# Side-chain replacements in an antibody Fv directed at a PadR regulator

The target is a PadR family transcriptional regulator from Actinomycetota, or possibly one domain of it: MSNKQSMHMKGYVLQLFADRGPLWTDAVIDAVEAEYGVSGPYWRGTVRLTLVDLYAGGLLSEQEATVDPERTQGEERVLFKYALTDFGRERMAQSGLATNRGGVPA

The starting antibody Fv has these VH and VL sequences: VH: DVQLVESGGGLVQPGGSRKLSCAASGFKFSYSEMHWVRQAPEMGLEWVAYINPIGSITYYGDTVKGRFTISRDNPKNTLFLQMTSLRSEDTAMYYCARVADLLFSFKLPMDYWGQGTSVTVSS VL: NIMLTQSPSSLAVSAGERVTMSCKSTQSLLYGNYEKSFLAWYQQKPGQSPKLLIYWASTRASGVPDRFTGSGSGTDFTLTINSVQPEDLAVYYCHQYVSGHTFGGGTKLEIK

Here is the predicted structure of the unmutated complex.
């Protein structure tokens, strides 16, 4: 996998939020696993780091947090609910990603 | 041309306060992560603080946590470092530094640094 | 808490010689898919602020001459200057940005 191809995940994740609205960590993991045909703790960790990076950069905001072992493979791991920020939408548009069809605000 | 110009340094007494400014031009300041890094005389570099593009997330080095506050005024293209409870070991040249704006790149380091402003903490 | 150790602390060479300097990390600097090490090299000439040379361990920053080469991955990193020029007189710092930010102690390069 080249460096150019590995950049797809941040773009894909941002589009998930643009398309679906706020999402919990586990829902994002499920979507990435399905889209990329991947699974397991390595990829779950990679998605979590990606979400943390987007949150730290101000592209996602943190809405809610919870602990639910049934959704985290029996672990007491925090789940976060993220939402795309106005800054995130601006950066997606500036980068050529579609935020909504027909220019309708999300 | 990218420019970062620090100001607000000078002589200050121990326990005192000082607010540093960094005026930015030549790039989209509001898209950039920003840092403060300091260098004591004849010494190496020490990271001080980080702030994300919208100002919602900040991080601090262990030696300044609780005493220093990084902030930004994006409409004015200005970065700040509010320093309080100053100690002699805070004596240093203070640099502001930006991270290049590559949204979909892997995490990047600082790629442009200002010329610095000197802070001397002395009785 | 990631620490960086640079070696040697200083060295002196003649112009045209090849120079190699080391940066070692107490923890791996790989991130995500283990394809990128978040290690940078900075050059600080006397009286100047630092200038970025290398990021992601081996990627040359814009405008940096081809004689500067970064290599290594994980914990062991090297900066090589293939044919040192008089203007390369500086202190060279490595910098990790995986978890927090840490700089090495620097390697001072002098030109005979």
């Amino acid at each position: 996998m080249s460096n150019k191809q590995s950049m797809h995940m941040k773009g894909y994740v941002l589009q998930l939020f643009a398309d679906r609205g706020p999402l919990w960590t586990d829902a994002v993991i499920d979507a990435v696993e399905a889209e990329y045909g991947v699974s397991g703790p390595y990829w779950r960790g990679t998605v979590r780091l990606t979400l943390v990076d987007l949150y730290a950069g101000g592209l996602l905001s943190e809405q809610e947090a919870t602990v639910d072992p049934e959704r985290t493979q029996g672990e007491e791991r925090v789940l976060f609910k993220y939402a795309l920020t106005d800054f995130g939408r601006e950066r997606m548009a500036q980068s050529g990603l579609a935020t909504n069809r027909g220019g309708v605000p999300a | 041309d990218v420019q970062l110009v620090e100001s607000g340094g000078g002589l200050v007494q121990p326990g005192g306060s000082r607010k540093l400014s960094c005026a930015a031009s030549g790039f989209k300041f509001s898209y950039s992560e920003m840092h403060w890094v300091r260098q004591a005389p004849e010494m190496g570099l020490e990271w001080v603080a980080y702030i994300n593009p919208i100002g919602s997330i900040t991080y601090y080095g262990d030696t300044v946590k609780g005493r220093f506050t990084i902030s930004r005024d994006n409409p004015k293209n200005t970065l700040f470092l509010q320093m309080t409870s100053l100690r002699s070991e805070d004596t240093a040249m203070y640099y502001c530094a930006r991270v290049a704006d590559l949204l979909f790149s892997f995490k990047l380091p600082m790629d442009y640094w200002g010329q610095g402003t000197s802070v001397t903490v002395s009785s | 808490n990631i620490m960086l150790t640079q070696s040697p602390s200083s060295l002196a060479v003649s112009a045209g010689e090849r120079v190699t300097m080391s940066c070692k990390s107490t923890q791996s600097l790989l991130y995500g898919n283990y394809e990128k090490s978040f290690l940078a090299w900075y050059q600080q000439k006397p009286g100047q602020s630092p200038k970025l040379l290398i990021y992601w361990a081996s990627t040359r920053a814009s405008g940096v001459p081809d004689r500067f080469t970064g290599s290594g991955s994980g914990t062991d990193f090297t900066l090589t200057i293939n044919s040192v020029q008089p203007e390369d007189l500086a202190v060279y710092y490595c910098h990790q940005y995986v978890s927090g930010h840490t700089f090495g102690g620097g390697t001072k390069l002098e030109i005979k």

In the starting model, VH meets a largely helical target surface that includes K10, L14, Y55 to L59, and F87 to L97. VL lies against target Y42, W43, L49 and D53. Numbering is sequential along each chain, and binder residues carry the prefix VH or VL.

All structures and binding outcomes here are computed, not measured. Each mutant is compared with the parent sequence, the best design up to that point.

## CDR-H3 and its neighbouring loops

The VH F106→Y mutant's predicted grip on the target is far looser than before. In CDR-H3, the original phenylalanine rests on N3 and M7 near the target's N terminus. The added hydroxyl may fit poorly in this setting, but the mutant cannot be placed reliably enough to tell.

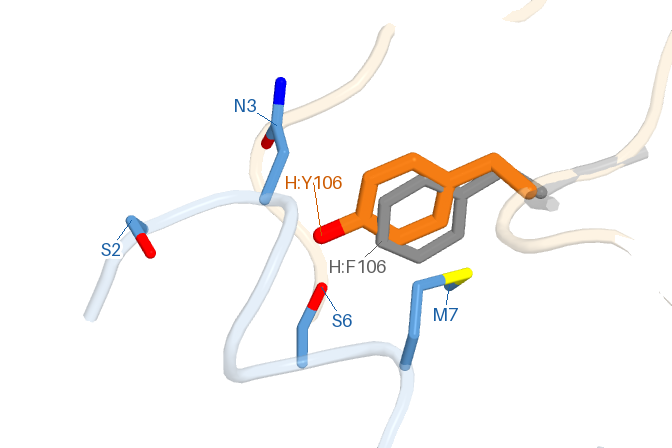
VH F106→Y is overlaid on the parent's pose beside target N3, S6 and M7, with the old side chain gray, the new one orange and target residues blue. In every panel, a dashed line is a polar contact in that particular model; the text follows the consensus of the predictions, so the two can differ.

When VL Y34→F is introduced into the parent sequence, predicted binding declines sharply. This CDR-L1 tyrosine has no consistent target contact, and the mutant has no dependable bound structure. The contacts do not explain why removing a hydroxyl costs so much.

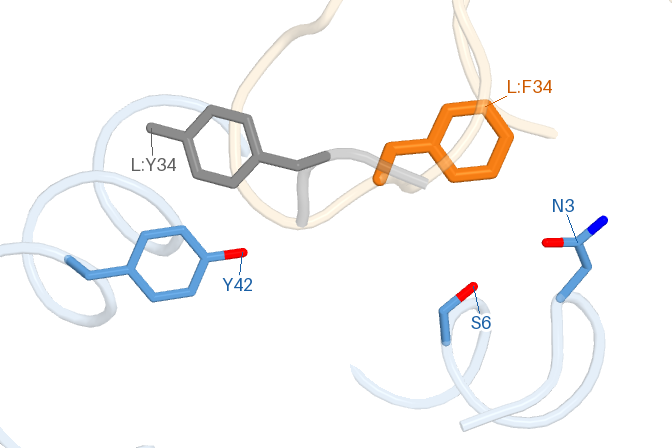
VL Y34→F is overlaid on the parent's pose near target N3, S6 and Y42.

The modelled interface after VH L103→T is plausibly much less stable. The CDR-H3 leucine lies against target L59 and R91, whereas the mutant's position is uncertain. Polar, β-branched threonine may be a poor partner for a leucine and the hydrocarbon stem of an arginine.

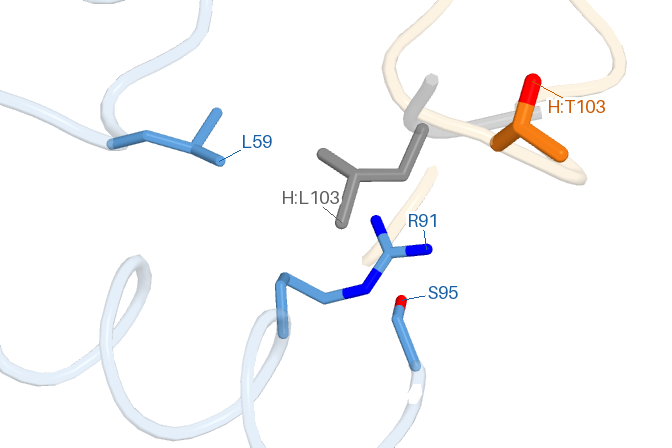
VH L103→T is overlaid on the parent's pose beside target L59, R91 and S95.

According to the prediction, VH I57→V makes the binder better at holding the target. Valine, one carbon smaller, keeps the CDR-H2 contact with target Y55 and A56. Elsewhere, VH F104 reaches target M7 and VH S105 forms a backbone hydrogen bond to target K10, while VL N33 loses its backbone bond to target Y42. The smaller residue may let the Fv settle differently. The replacement is carried forward.

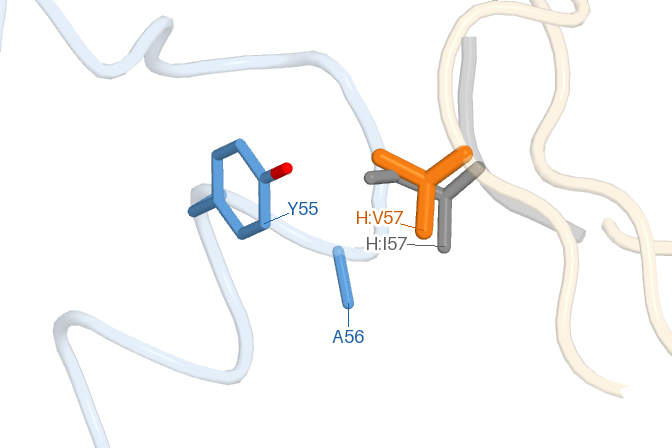
VH I57→V is shown against target Y55 and A56.

## The target's N terminus and the helix bearing R91

For VH F106→Y with VL Y34→D, the predicted verdict is much worse binding. VH Y106 stays on target N3 and S6, adding a hydrogen bond to N3. In the current parent, VL Y34 contacts target S6 and T46 and hydrogen-bonds to T50, but the short aspartate only grazes M1. Either replacement could be responsible.

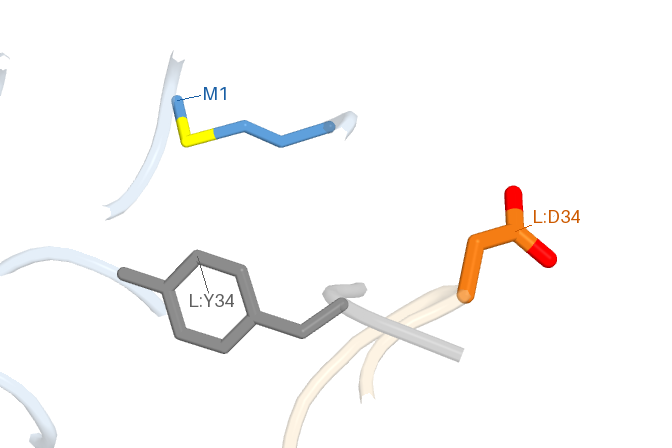
VL Y34→D is shown near target M1, with the parent overlaid on the mutant's pose.

With VH F106→Y alone in this parent, the predicted grip is again far looser. Tyrosine retains phenylalanine's contacts with target N3 and S6 and adds hydrogen bonds to the N3 backbone and to S6. These contacts do not account for the decline: extra hydrogen bonds need not mean a better interface.

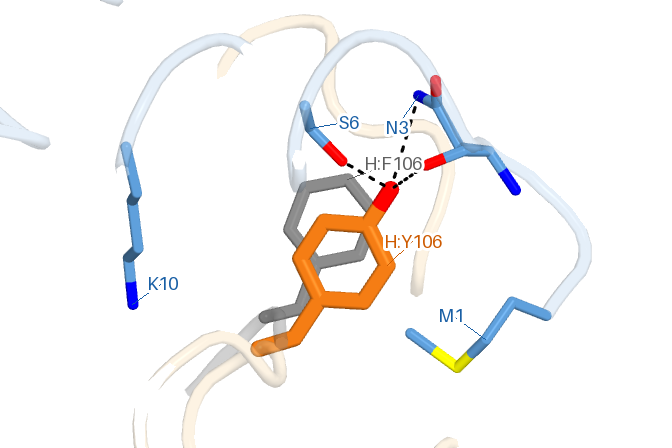
VH F106→Y is shown among target M1, N3, S6 and K10.

When VH Y31→E enters the parent sequence, computed binding falls steeply. The CDR-H1 tyrosine spreads across target F87, E90, R91 and Q94 and hydrogen-bonds to E90. No reliable complex emerges for the mutant. Glutamate probably fails to replace the ring's broad surface, and it may also repel E90.

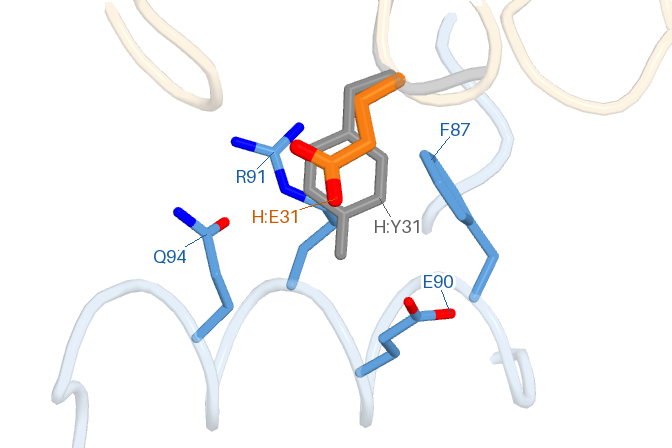
VH Y31→E is overlaid on the parent's pose beside target F87, E90, R91 and Q94.

After VH E33→P, L102→N and F106→Y together with VL Y34→D, the modelled interface is plausibly more stable. Residue 106 of VH leaves target N3 and S6 and lies on D53, A56 and G57. VL D34 gives up the tyrosine's contacts with target T46 and T50, instead touching N3 and hydrogen-bonding to S6 and, backbone to backbone, to M1.

VH P33 loses the glutamate's faint contact with target G57, while VH N102 brushes M7 and R91, where leucine had no consistent contact. VH F104 gains target L59 and R91, VH L103 trades L59 for S95, and VH S105 loses its backbone bond to K10. Since the pair at VH 106 and VL 34 fares badly by itself, the replacements at VH 33 and 102 may permit a different loop arrangement, though neither is tested alone. All four are kept.

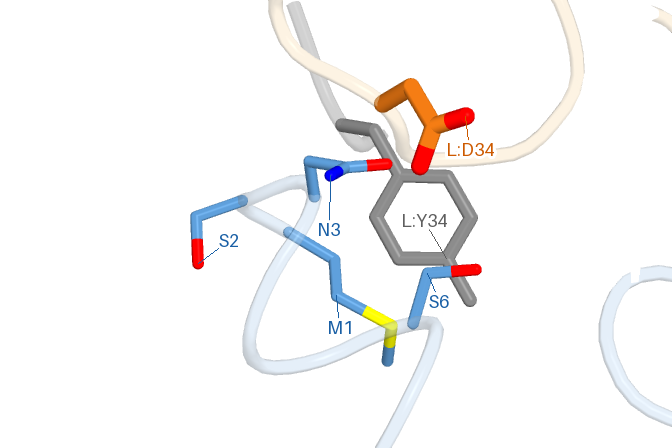
VL Y34→D is shown beside target M1, S2, N3 and S6, with the parent overlaid on the mutant's pose.

## The surface from D53 to L59 and its surroundings

The prediction is that VH Y50→F with L103→P makes the binder better at holding the target. Without its hydroxyl, VH F50 loses a hydrogen bond to the target A56 backbone and only skims that residue. VH P103 keeps target R91 but releases S95. VH F104 exchanges packing against target K10 and R91 for a backbone hydrogen bond to K10, and VH S105 no longer bonds to K10. Proline may stiffen CDR-H3 usefully, but the two effects cannot be separated. Both replacements join the parent sequence.

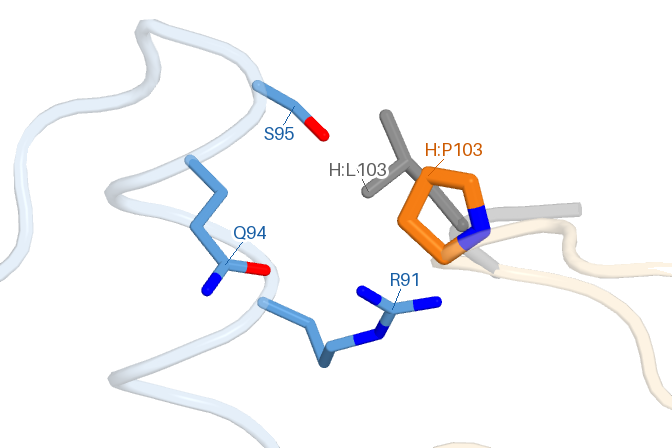
VH L103→P is shown beside target R91, Q94 and S95.

The computed verdict on VH P103→L with Y106→R is worse binding. Leucine regains target S95, but arginine abandons the tyrosine's seat on D53, A56 and G57 and scarcely reaches K10. New contacts of VH N52 with target A56 and VL N33 with target Y42 do not compensate. Losing the ring, the proline or both could explain the decline.

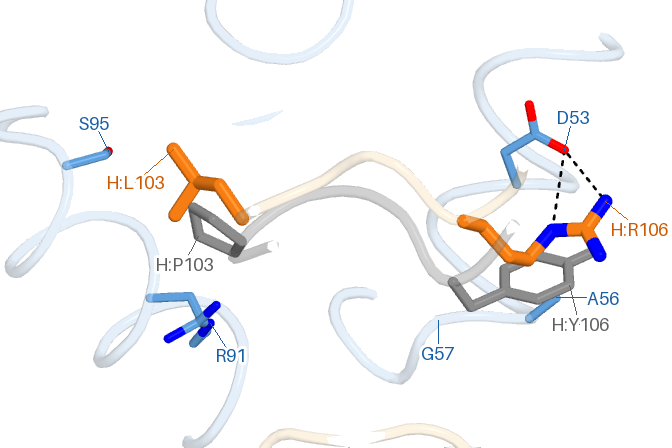
VH Y106→R and P103→L are shown with target D53, A56, G57, R91 and S95.

The VL Y31→R mutant's expected grip is neither clearly tighter nor looser than before. In CDR-L1, tyrosine lies on target L49 and D53 and hydrogen-bonds to D53. Arginine keeps the L49 contact and forms a salt bridge with D53, while VL N33 gains packing on target Y42. Both side chains offer a nonpolar surface and a hydrogen-bond donor, which may make them interchangeable. The parent is retained.

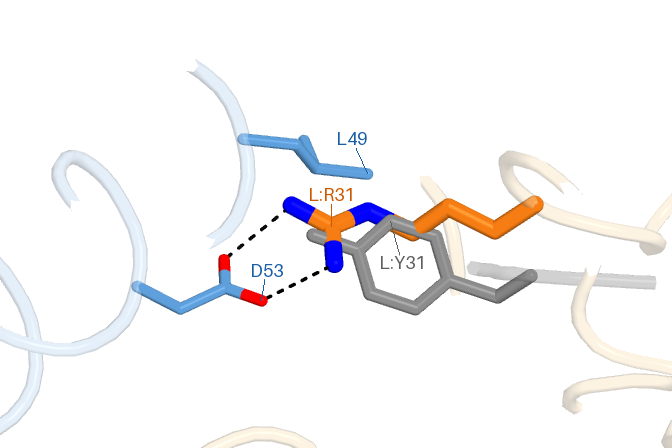
VL Y31→R is shown against target L49 and D53.

When VH V57→I and Y106→V are introduced, predicted binding declines. Isoleucine touches the same target residues as valine, Y55 and A56. VH V106 reaches only target A56, losing D53 and G57, and VH N52 also loses G57. Valine is probably too small to cover the tyrosine's patch, although reversing the earlier gain at VH 57 may contribute.

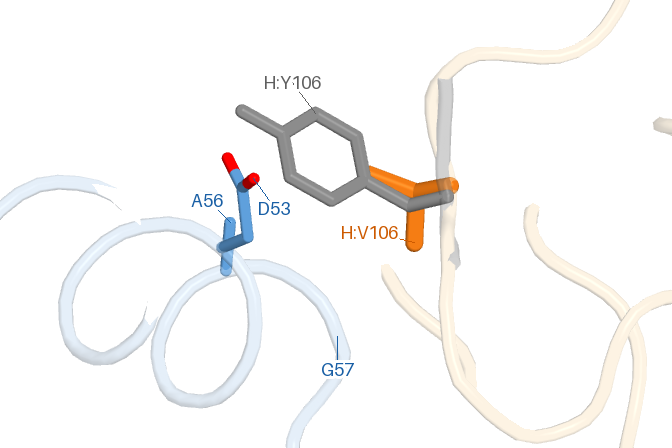
VH Y106→V is shown beside target D53, A56 and G57.

## The patches around F87 and L14

With VH Y31→Q, I54→M and Y106→L plus VL N33→V, the computed interface is plausibly far less stable. The mutant cannot be positioned with confidence. It removes the rings at VH 31 and 106, alters the isoleucine lying on target G58 and F87, and takes away the VL amide that hydrogen-bonds to target Y42. No single replacement can be blamed.

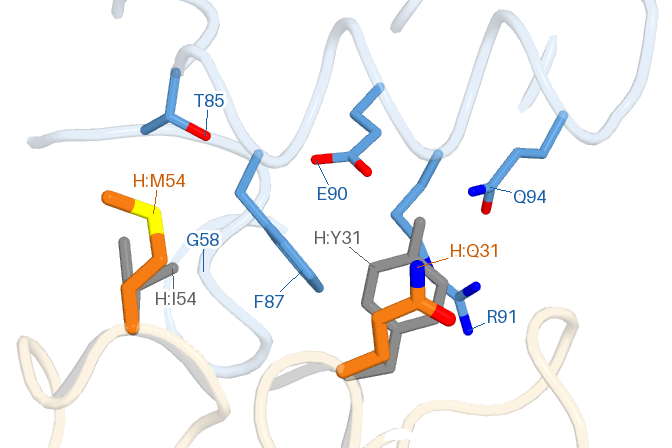
VH Y31→Q and I54→M are overlaid on the parent's pose near target G58, F87, E90, R91 and Q94.

By the prediction, VH N102→D with F104→H leaves the binder much worse at holding the target. VH N102 only brushes target R91, whereas VH F104 nestles among L14, L59, M92, S95 and L97. The mutant's binding geometry is unresolved. Polar histidine in this mostly hydrophobic pocket is a likely cause, but the aspartate may also matter.

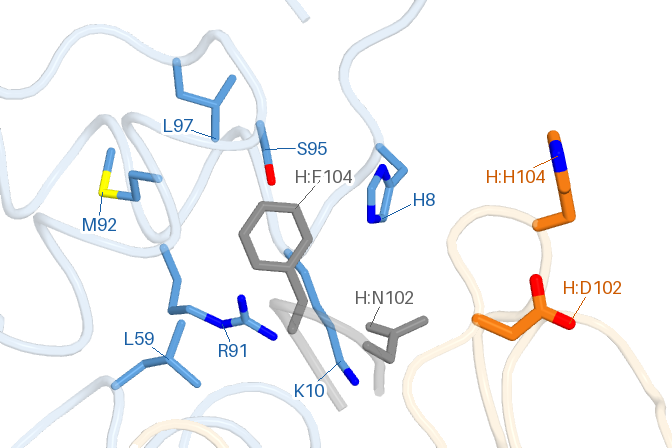
VH F104→H and N102→D are overlaid on the parent's pose near target K10, L59, R91, M92, S95 and L97.

For VH Y31→E with V57→Q, the predicted verdict is greatly worsened binding, with no trustworthy bound structure. Glutamate again replaces the ring beside target F87 and E90, and a longer, polar glutamine replaces the valine on Y55 and A56. Since VH Y31→E is already damaging alone in an earlier parent, little can be inferred about glutamine.

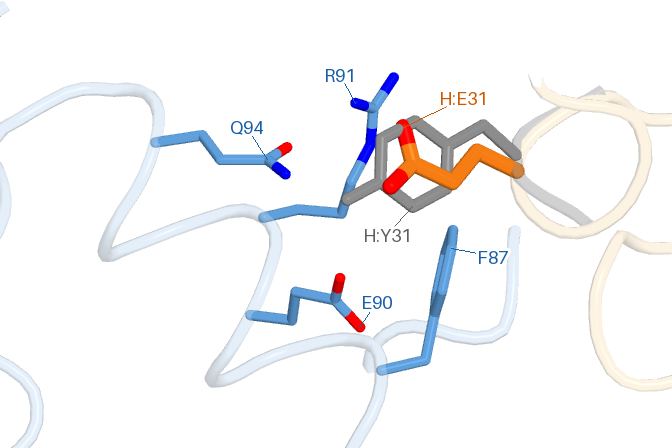
VH Y31→E is overlaid on the parent's pose among target F87, E90, R91 and Q94.

## The complete interface

The best design carries VH E33→P, Y50→F, I57→V, L102→N, L103→P and F106→Y, with VL Y34→D. Its interface is modelled with confidence, and its predicted binding is far better than that of the starting Fv.

Its sequences are: VH: DVQLVESGGGLVQPGGSRKLSCAASGFKFSYSPMHWVRQAPEMGLEWVAFINPIGSVTYYGDTVKGRFTISRDNPKNTLFLQMTSLRSEDTAMYYCARVADNPFSYKLPMDYWGQGTSVTVSS VL: NIMLTQSPSSLAVSAGERVTMSCKSTQSLLYGNDEKSFLAWYQQKPGQSPKLLIYWASTRASGVPDRFTGSGSGTDFTLTINSVQPEDLAVYYCHQYVSGHTFGGGTKLEIK

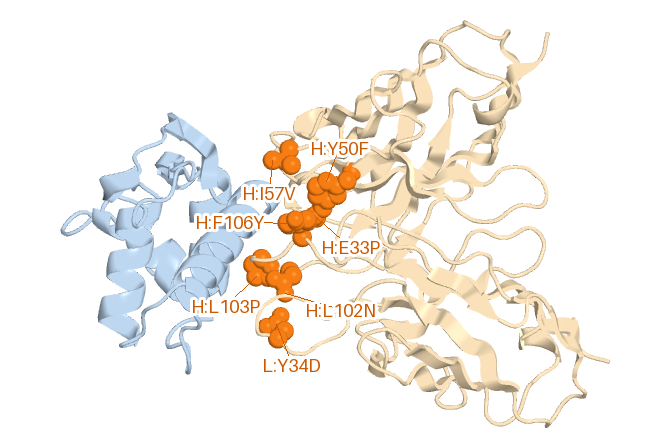
The whole final complex is shown with the target pale blue, the binder pale orange and the side chains that differ from the start as orange spheres.

The predictions favor aromatic side chains on the main target patches: VH Y31 across F87, E90, R91 and Q94, VH F104 in the pocket of L14, L59 and M92, and VH Y106 on D53, A56 and G57. That last tyrosine is favored only alongside the accompanying loop replacements. Compact nonpolar residues appear to suit the neighbouring positions, with VH V57 on target Y55 and A56 and, tested only in combination, VH P103 against target R91.

Polar contacts complete the modelled interface. VH D101 pairs with target R91, VH N52 bonds to the target A56 backbone, and VL N33 bonds to target Y42. Target D53 accepts either tyrosine or arginine at VL 31. The predictions argue against glutamate at VH 31, threonine at VH 103 and, less directly, a polar ring at VH 104 or a nonaromatic residue at VH 106.